Side-chain recognition between a nanobody and a PemK/MazF family toxin

The target was a type II toxin-antitoxin system toxin of the PemK/MazF family from Glycomyces, possibly a single domain of the full protein. The binder was a nanobody (VHH) of 121 residues.

Target sequence: MTPTRGDIVRRGDTGGYGIVVTNDMLHQVSEVVILCTVVRSTSMADSFPHAIEIAAADQNLYAIPVSVHTAPASAITEIIGQAEEHQLRDIVRMLHAATSP

Starting nanobody sequence: EVQLVESGGGLVQPGGSLRLSCAASGSISDFEYEAWYRQAPGKGRELVAGINDDGGTYYADSVKGRFTISRDNAKNTLYLQMNSLRPEDTAVYYCAFSVEGFGPYGLKHYWGQGTLVTVSS

This is the structural model for those sequences.
């Protein structure tokens, strides 16, 4: 499967959930994606600063903008939904705010 | 507190088979991911196979088609069926279980003590 920006995915090599925040142009020239960590537990989401509720999913999902990482595209084994563009922008804004001087 | 105990390791000839088991003791909550790792002498620990809570599986390329991960929920036990074993499969095998928690990728891991598998003539 080919990941696209905004995909809510699961990694087969860790079992972790994430949102693809890198754009499709990068994916055409690279074998990697950047994922924003997603958790299902409200109590876990409350333990992270700036958690964003993902309202488009059938289940309670929370993005953790300060928890981003690179993953091989081949590690993505499931796509379970799609984040809305405003949610993606909120993730990027929160990460930018957390990394600003 | 979760304790994981591996068993089923041993000495086997090339081409042979072994079945590893990993029993979880203590209170078990819903794990997100359960996996087998291995560490050969002088090498780092590497993922061999994983299974997530929806049943999806993942295999390292070096073991695809030879190894099968499975879980028996009634016995709270993780298995690794290893067929067509090769000398390169010689390693200490560890099971690992994870839940959501503080850690990489939003996961907290629990590790077993390991069981030795030796593949030699």
């Amino acid at each position: 499967m080919t990941p696209t920006r905004g995909d809510i995915v699961r990694r087969g090599d860790t079992g972790g959930y994430g949102i693809v925040v890198t754009n499709d142009m990068l994916h055409q020239v690279s074998e990697v994606v950047i994922l924003c960590t997603v958790v299902r537990s409200t109590s876990m989401a409350d333990s992270f600063p700036h958690a964003i509720e993902i309202a488009a999913a059938d289940q309670n999902l929370y993005a953790i903008p300060v928890s981003v990482h690179t993953a091989p595209a081949s590690a993505i084994t499931e796509i379970i939904g799609q984040a809305e563009e405003h949610q993606l922008r909120d993730i990027v804004r929160m990460l930018h705010a957390a990394t600003s001087p | 507190e979760v304790q994981l105990v591996e068993s089923g390791g041993g000495l086997v000839q090339p081409g042979g088979s072994l079945r590893l088991s990993c029993a979880a003791s203590g209170s078990i909550s819903d794990f997100e991911y359960e996996a087998w790792y291995r560490q050969a002498p002088g090498k780092g620990r590497e993922l061999v196979a994983g299974i997530n809570d929806d049943g999806g599986t993942y295999y390292a390329d070096s073991v695809k088609g030879r190894f099968t991960i499975s879980r028996d929920n009634a016995k709270n036990t993780l298995y690794l069926q290893m067929n067509s074993l090769r000398p390169e499969d010689t390693a200490v095998y560890y099971c690992a279980f994870s839940v959501e928690g503080f850690g990489p990728y939003g996961l907290k891991h629990y590790w077993g003590q390991g069981t030795l598998v030796t593949v030699s003539s």

The site on the target comprised the stretch from R10 to Y17, a strand and loop from T37 to S41, the neighbouring M44, S47 and F48, and I64, S67, H69 and E78. Residues are numbered sequentially along each chain, without an antibody numbering scheme. All structures and changes in binding described here were computed, and none was measured. Each variant was made from the best design so far, called the reference, and compared with it.

Variant 1. The replacement was E to L at position 32, in CDR1. The variant was predicted to have improved binding. The glutamate had formed salt bridges with target R10 and R40. Leucine gave these up, kept the backbone hydrogen bond to R10 and lay against R40. Binder D53 and D54 already supplied acidic partners for these arginines, so another carboxylate may not have repaid the cost of shedding its water. This variant became the reference.

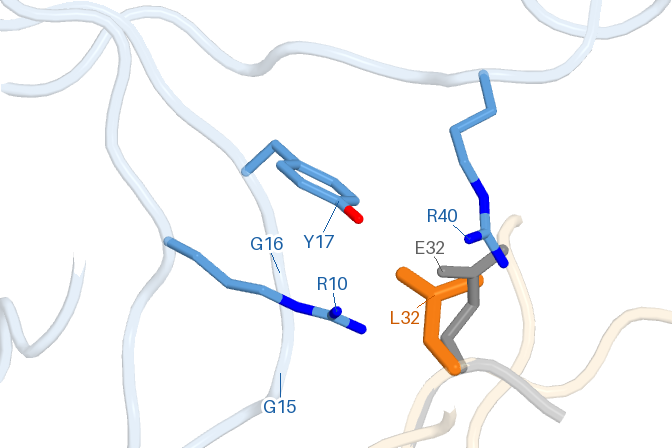
E to L at position 32, with the old side chain in gray, the new one in orange and target R10, G15, G16, Y17 and R40 in blue. Only one of the repeated predictions is pictured each time, with dashes for its possible hydrogen bonds; the text goes by what most predictions agree on, which may be fewer bonds.

Variant 2. With G to N at position 56, in CDR2, the binder was predicted to rank above the reference. Glycine had made no steady contact, whereas asparagine formed a hydrogen bond to target E78, as binder N52 now did too. Extending a side chain to this part of the site probably accounted for the gain, and the replacement was kept.

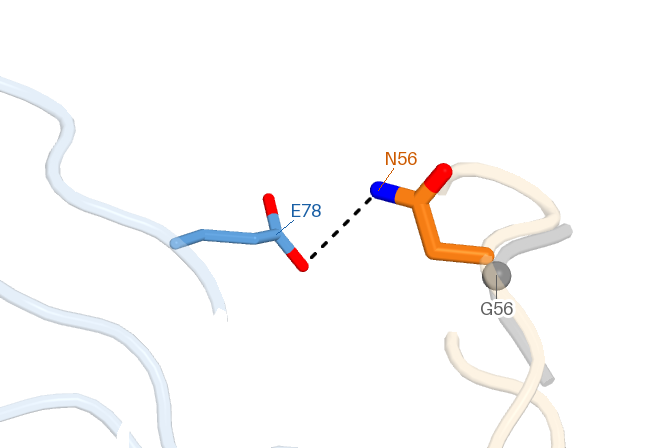
G to N at position 56, beside target E78.

Variant 3. With Y to I at position 33, in CDR1, the predicted affinity fell. Tyrosine had lain along target G12 to G15 and formed a hydrogen bond to the G12 backbone. Isoleucine reached only T14 and G15. Glycine-rich segments leave their backbone exposed, which probably suited a flat ring with a polar tip better than a short, branched chain. Y33 stayed.

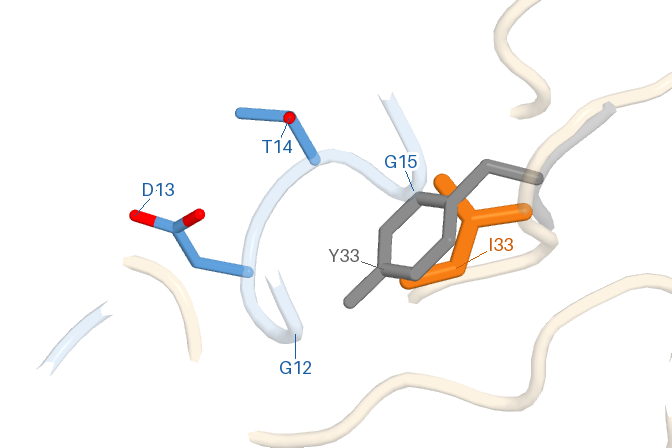
Y to I at position 33, with target G12, D13, T14 and G15.

Variant 4. The replacement was N to Q at position 52, in CDR2. Binding was computed to be impaired. Glutamine still touched target R10 and added G15, but lost the hydrogen bond to E78. The bonds from binder N56 to E78 and from the L32 backbone to R10 also disappeared. One extra methylene apparently displaced the amide within a closely fitted polar network, and N52 was retained.

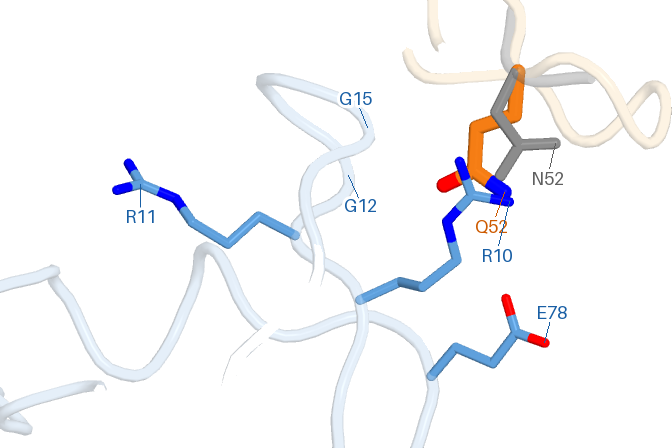
N to Q at position 52, with target R10, R11, G12, G15 and E78.

Variant 5. With Y to P at position 33, E to D at position 100 and G to S at position 106, the binder was predicted to rank far below the reference. The complex could not be modelled with confidence. Proline removed the ring that had covered target G12 to G15. In CDR3, aspartate shortened a residue that had bonded to the backbone of target R40 and S41, and serine added a hydroxyl near T37 and M44. Their effects could not be separated, and none was kept.

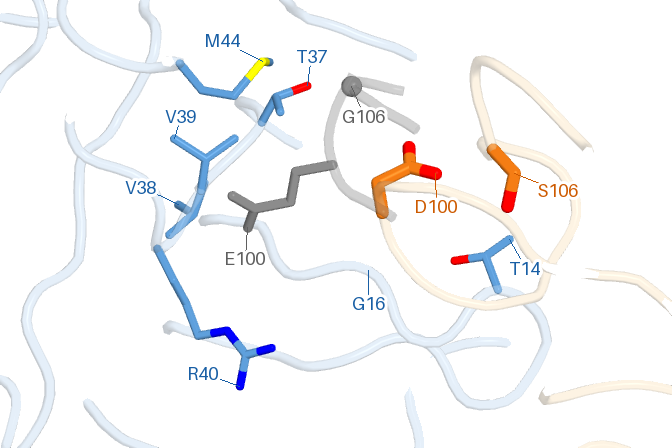
E to D at position 100 and G to S at position 106, laid onto the reference pose near target T37, V39, R40 and M44.

Variant 6. With N to L at position 56, the predicted affinity stayed about where it was. Leucine exchanged the hydrogen bond to target E78 for simple contact with that residue, while binder L32 gained contact with R40. Occupying this position therefore seemed to matter more than the hydrogen bond itself. The reference kept N56.

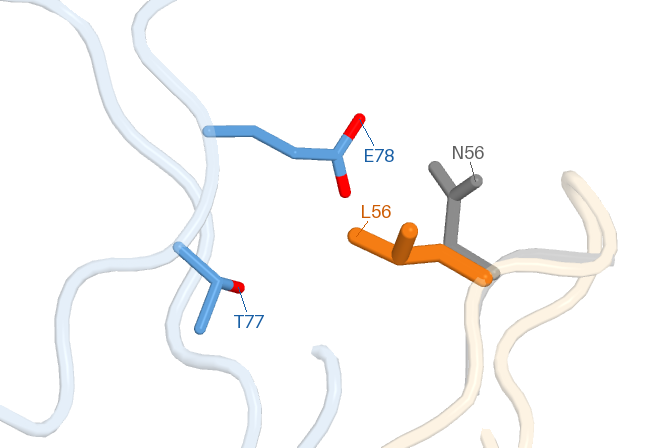
N to L at position 56, with target T77 and E78.

Variant 7. The replacements were N to D at position 52, F to W at position 102 and L to F at position 107. Predicted binding was severely impaired. Aspartate gained a salt bridge to target R10 but lost the hydrogen bond to E78, which a carboxylate would tend to repel. In CDR3, tryptophan kept only S47 of the target M44, S47 and F48 surface that phenylalanine had covered, and F107 rested on G16. Either the new charge or the added bulk could have been responsible, and all were discarded.

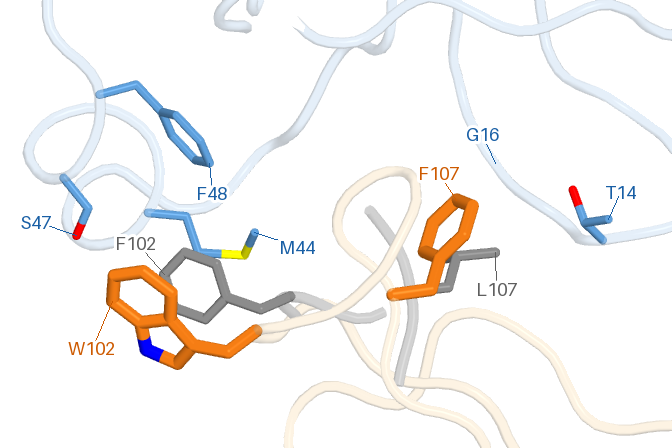
F to W at position 102 and L to F at position 107, with target T14, G16, M44, S47 and F48.

Variant 8. With Y to N at position 58, in CDR2, the binder was expected to rank below the reference. Tyrosine had rested against target G12, D13 and T77, whereas asparagine made only a hydrogen bond to the G12 backbone. That bond apparently did not compensate for the broad face of the ring, so Y58 remained.

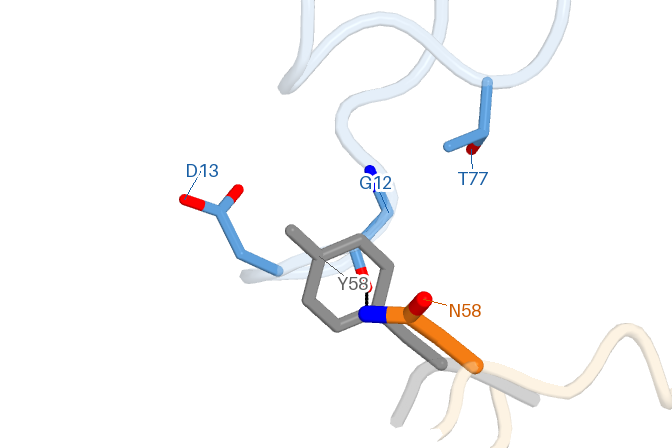
Y to N at position 58, with target G12, D13 and T77.

Variant 9. With G to L at position 106, in CDR3, the computed affinity rose. Glycine had only grazed target T37 and M44. Leucine settled among T37, V39, M44, F48, I64 and S67, while binder L32 and L107 gained contact with R40 and T14, respectively. The likely benefit was the filling of a largely nonpolar pocket that glycine had left empty. This variant became the reference.

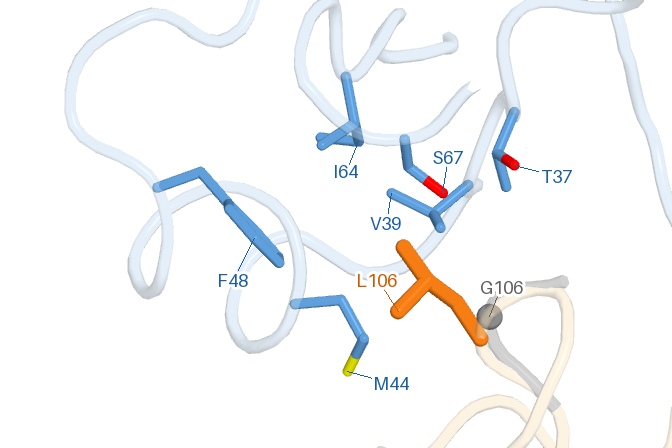
G to L at position 106, with target T37, V39, M44, F48, I64 and S67.

Variant 10. The replacement was Y to H at position 105, in CDR3. Binding was predicted to be greatly impaired. Tyrosine had leaned on target H69, but histidine found no steady partner, and binder L106 and Y58 lost touch with S67 and T77, respectively. In these surroundings the smaller ring seemed unable to hold the loop against H69. The replacement was not kept.

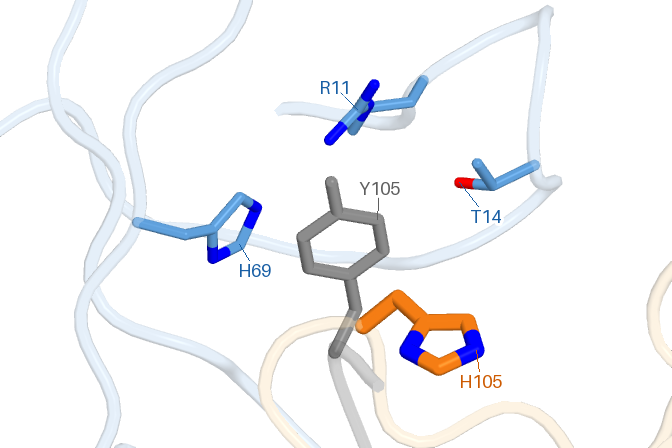
Y to H at position 105, with target R11, T14 and H69.

Variant 11. With H to Y at position 109, in CDR3, the binder was predicted to rank alongside the reference. Histidine had no steady contact, and tyrosine merely brushed target T14, probably too lightly to matter. The reference was unchanged.

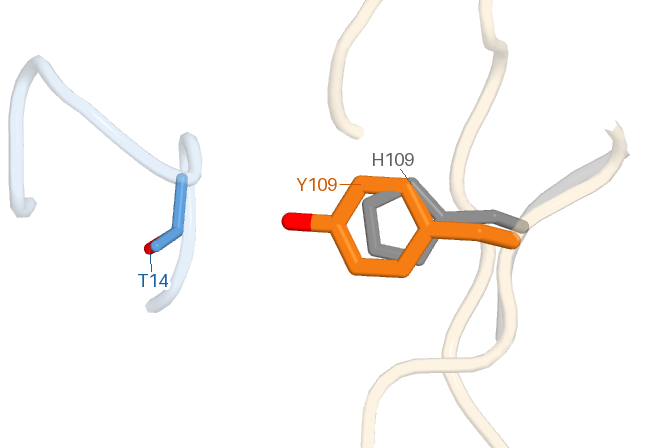
H to Y at position 109, near target T14.

Variant 12. With Y to V at position 33, Y to L at position 58 and L to F at position 107, the predicted affinity fell sharply. Valine retained only target T14, leucine retained only G12, and phenylalanine touched T14 as its predecessor had. Binder L32 shifted from Y17 and R40 to G15, and S98 gained a hydrogen bond to the T14 backbone. Removing both tyrosines from the G12 loop was a plausible cause, although no replacement was isolated. The set was discarded.

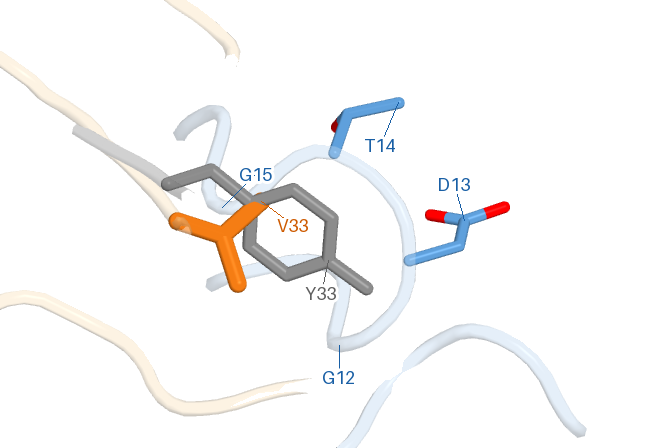
Y to V at position 33, with target G12, D13, T14 and G15.

Variant 13. The replacement was G to A at position 101, in CDR3. Modelled binding was impaired. Both residues made only marginal contact with target M44, so the contacts did not explain the loss. The loop may have needed a backbone conformation easier for glycine, and G101 stayed.

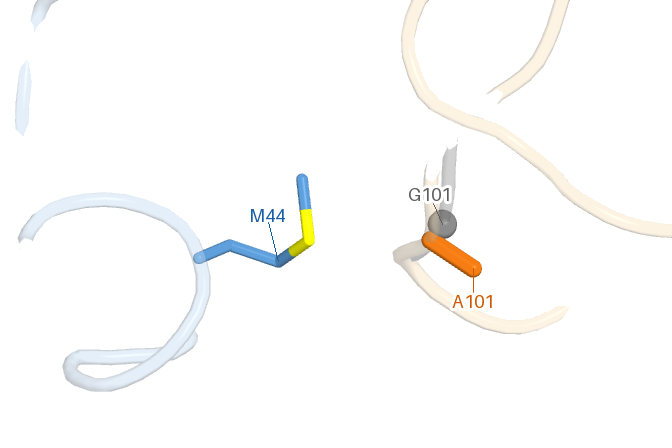
G to A at position 101, near target M44.

Variant 14. With L to A at position 106, the binder was predicted to rank below the reference. Alanine only skimmed target T37, V39 and M44, and no longer reached F48, I64 or S67. Like glycine, it appeared too small for the pocket. L106 was retained.

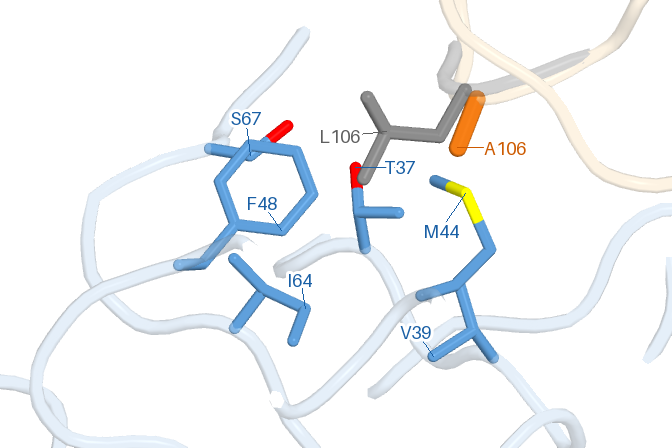
L to A at position 106, with target T37, V39, M44, F48, I64 and S67.

Variant 15. With N to L at position 56, now in a binder carrying L106, the computed affinity was essentially unchanged. Leucine lay against target T77 and E78, giving up the hydrogen bond to the latter. Nonpolar contact again seemed an even exchange for the polar one, and N56 stayed.

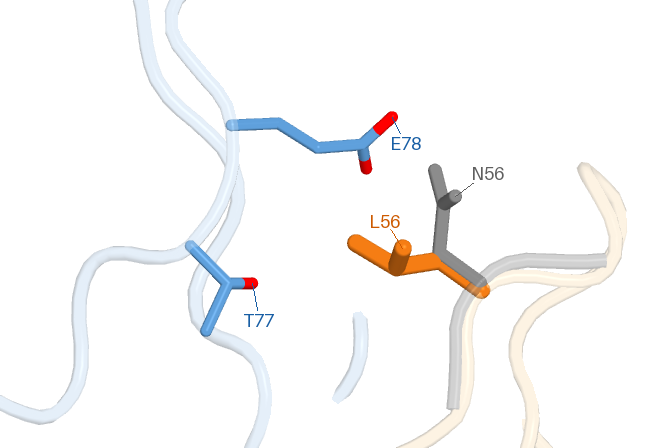
N to L at position 56, beside target T77 and E78.

Variant 16. The replacements, all in CDR3, were S to I at position 98, Y to H at position 105 and H to Y at position 109. Binding was predicted to be improved. Isoleucine met target T14, with which serine had no steady contact, H105 rested on H69, and Y109 brushed T14. Binder L32 gained G15, while Y58 lost D13 and T77. Alone, H105 had been strongly unfavorable and Y109 neutral, so the effect of a replacement evidently depended on its neighbours. I98 may have helped seat the loop, but it was never tested alone. The combination became the reference.

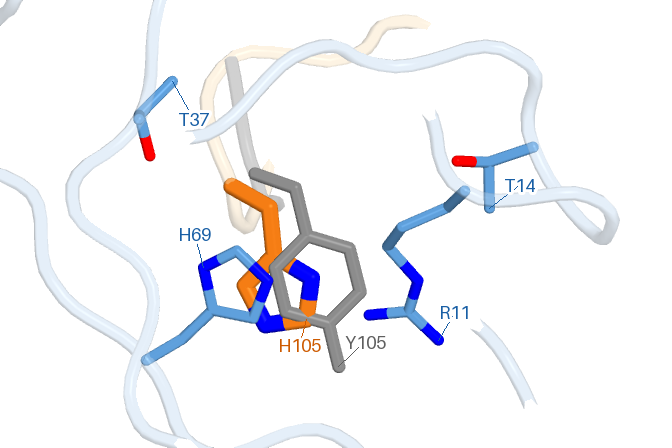
Y to H at position 105, with target R11, T14, T37 and H69.

Variant 17. With L to I at position 32, the binder was expected to rank alongside the reference. Isoleucine lost leucine's contacts with target G15, Y17 and R40 but made a backbone hydrogen bond to R10, and binder Y58 regained D13. This suggested that the position favored an uncharged aliphatic residue without demanding an exact shape. L32 was kept.

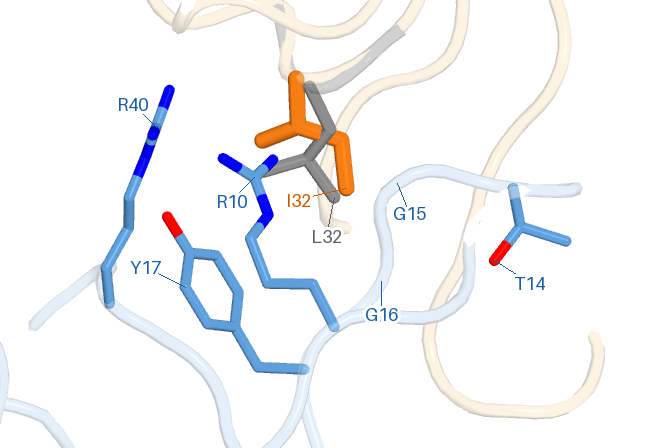
L to I at position 32, with target R10, G15, Y17 and R40.

Variant 18. With E to Y at position 100, the predicted affinity fell. Glutamate had lain against target V39 and R40 and formed hydrogen bonds to the R40 and S41 backbone. Tyrosine touched all these residues but lost the bond to S41. Binder L32 also lost G15 and R40, and L106 lost V39. The ring probably matched the backbone less well and disturbed its neighbours, so E100 remained.

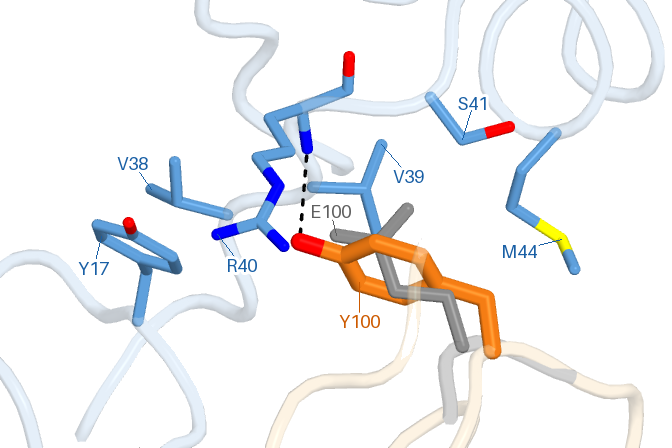
E to Y at position 100, with target V39, R40, S41 and M44.

Variant 19. The replacement was Y to D at position 33. Predicted binding was severely impaired, and no reliable arrangement of the complex emerged. Aspartate lacked the ring that had covered target G12 to G15 and would have brought negative charge near D13, which may explain why it fared worse than isoleucine. Y33 was retained.

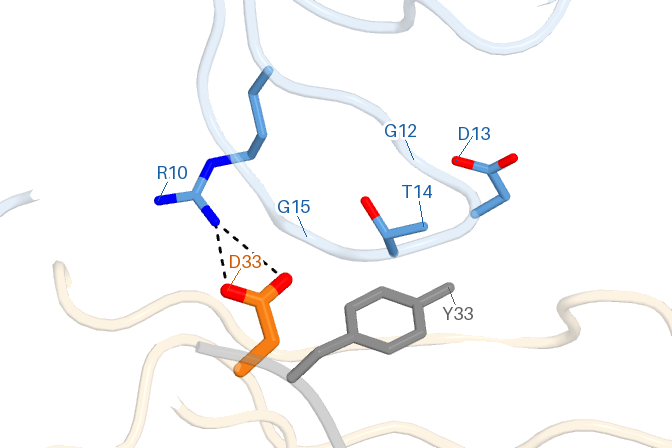
Y to D at position 33, with target R10, G12, D13, T14 and G15.

The best design overall was variant 16, which carried L32, N56, I98, H105, L106 and Y109 in place of the starting residues. It was predicted to bind far better than the starting nanobody, and its interface was modelled with confidence.

Final nanobody sequence: EVQLVESGGGLVQPGGSLRLSCAASGSISDFLYEAWYRQAPGKGRELVAGINDDGNTYYADSVKGRFTISRDNAKNTLYLQMNSLRPEDTAVYYCAFIVEGFGPHLLKYYWGQGTLVTVSS

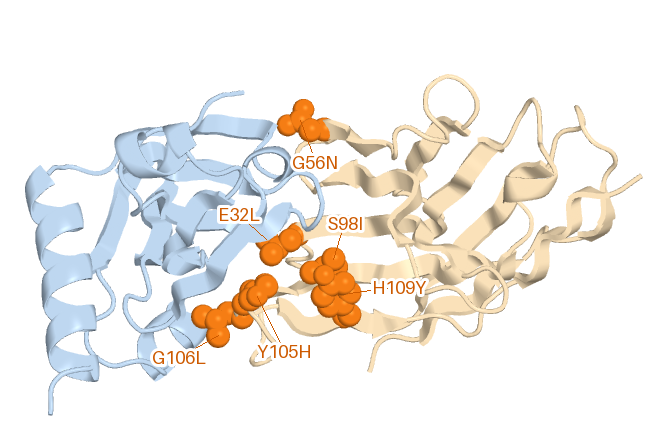
The final complex, with the target in pale blue, the binder in pale orange and the side chains that differ from the start as orange spheres.

Against this target, the predictions favored tyrosines at binder positions 33 and 58 along the G12 loop, leucine at 106 in the pocket around target V39, M44, F48 and I64, and glutamate at 100 against the R40 and S41 backbone. They favored asparagine at 52, glycine at 101, leucine or isoleucine at 32, and asparagine or leucine at 56 beside target E78. Position 105 did best with a ring that stayed on target H69, which histidine managed only in the company of I98 and Y109. Binder D53 and D54, paired with target arginines, and F102, against M44, S47 and F48, also carried the modelled interface, although none was varied alone.

The predictions disfavored smaller or acidic residues at 33, a small residue at 106, a longer amide at 52 and a bulky ring at 100. Salt bridges and hydrogen bonds were no guarantee of better predicted binding, and tended to count for less than a side chain whose size and shape matched the surface.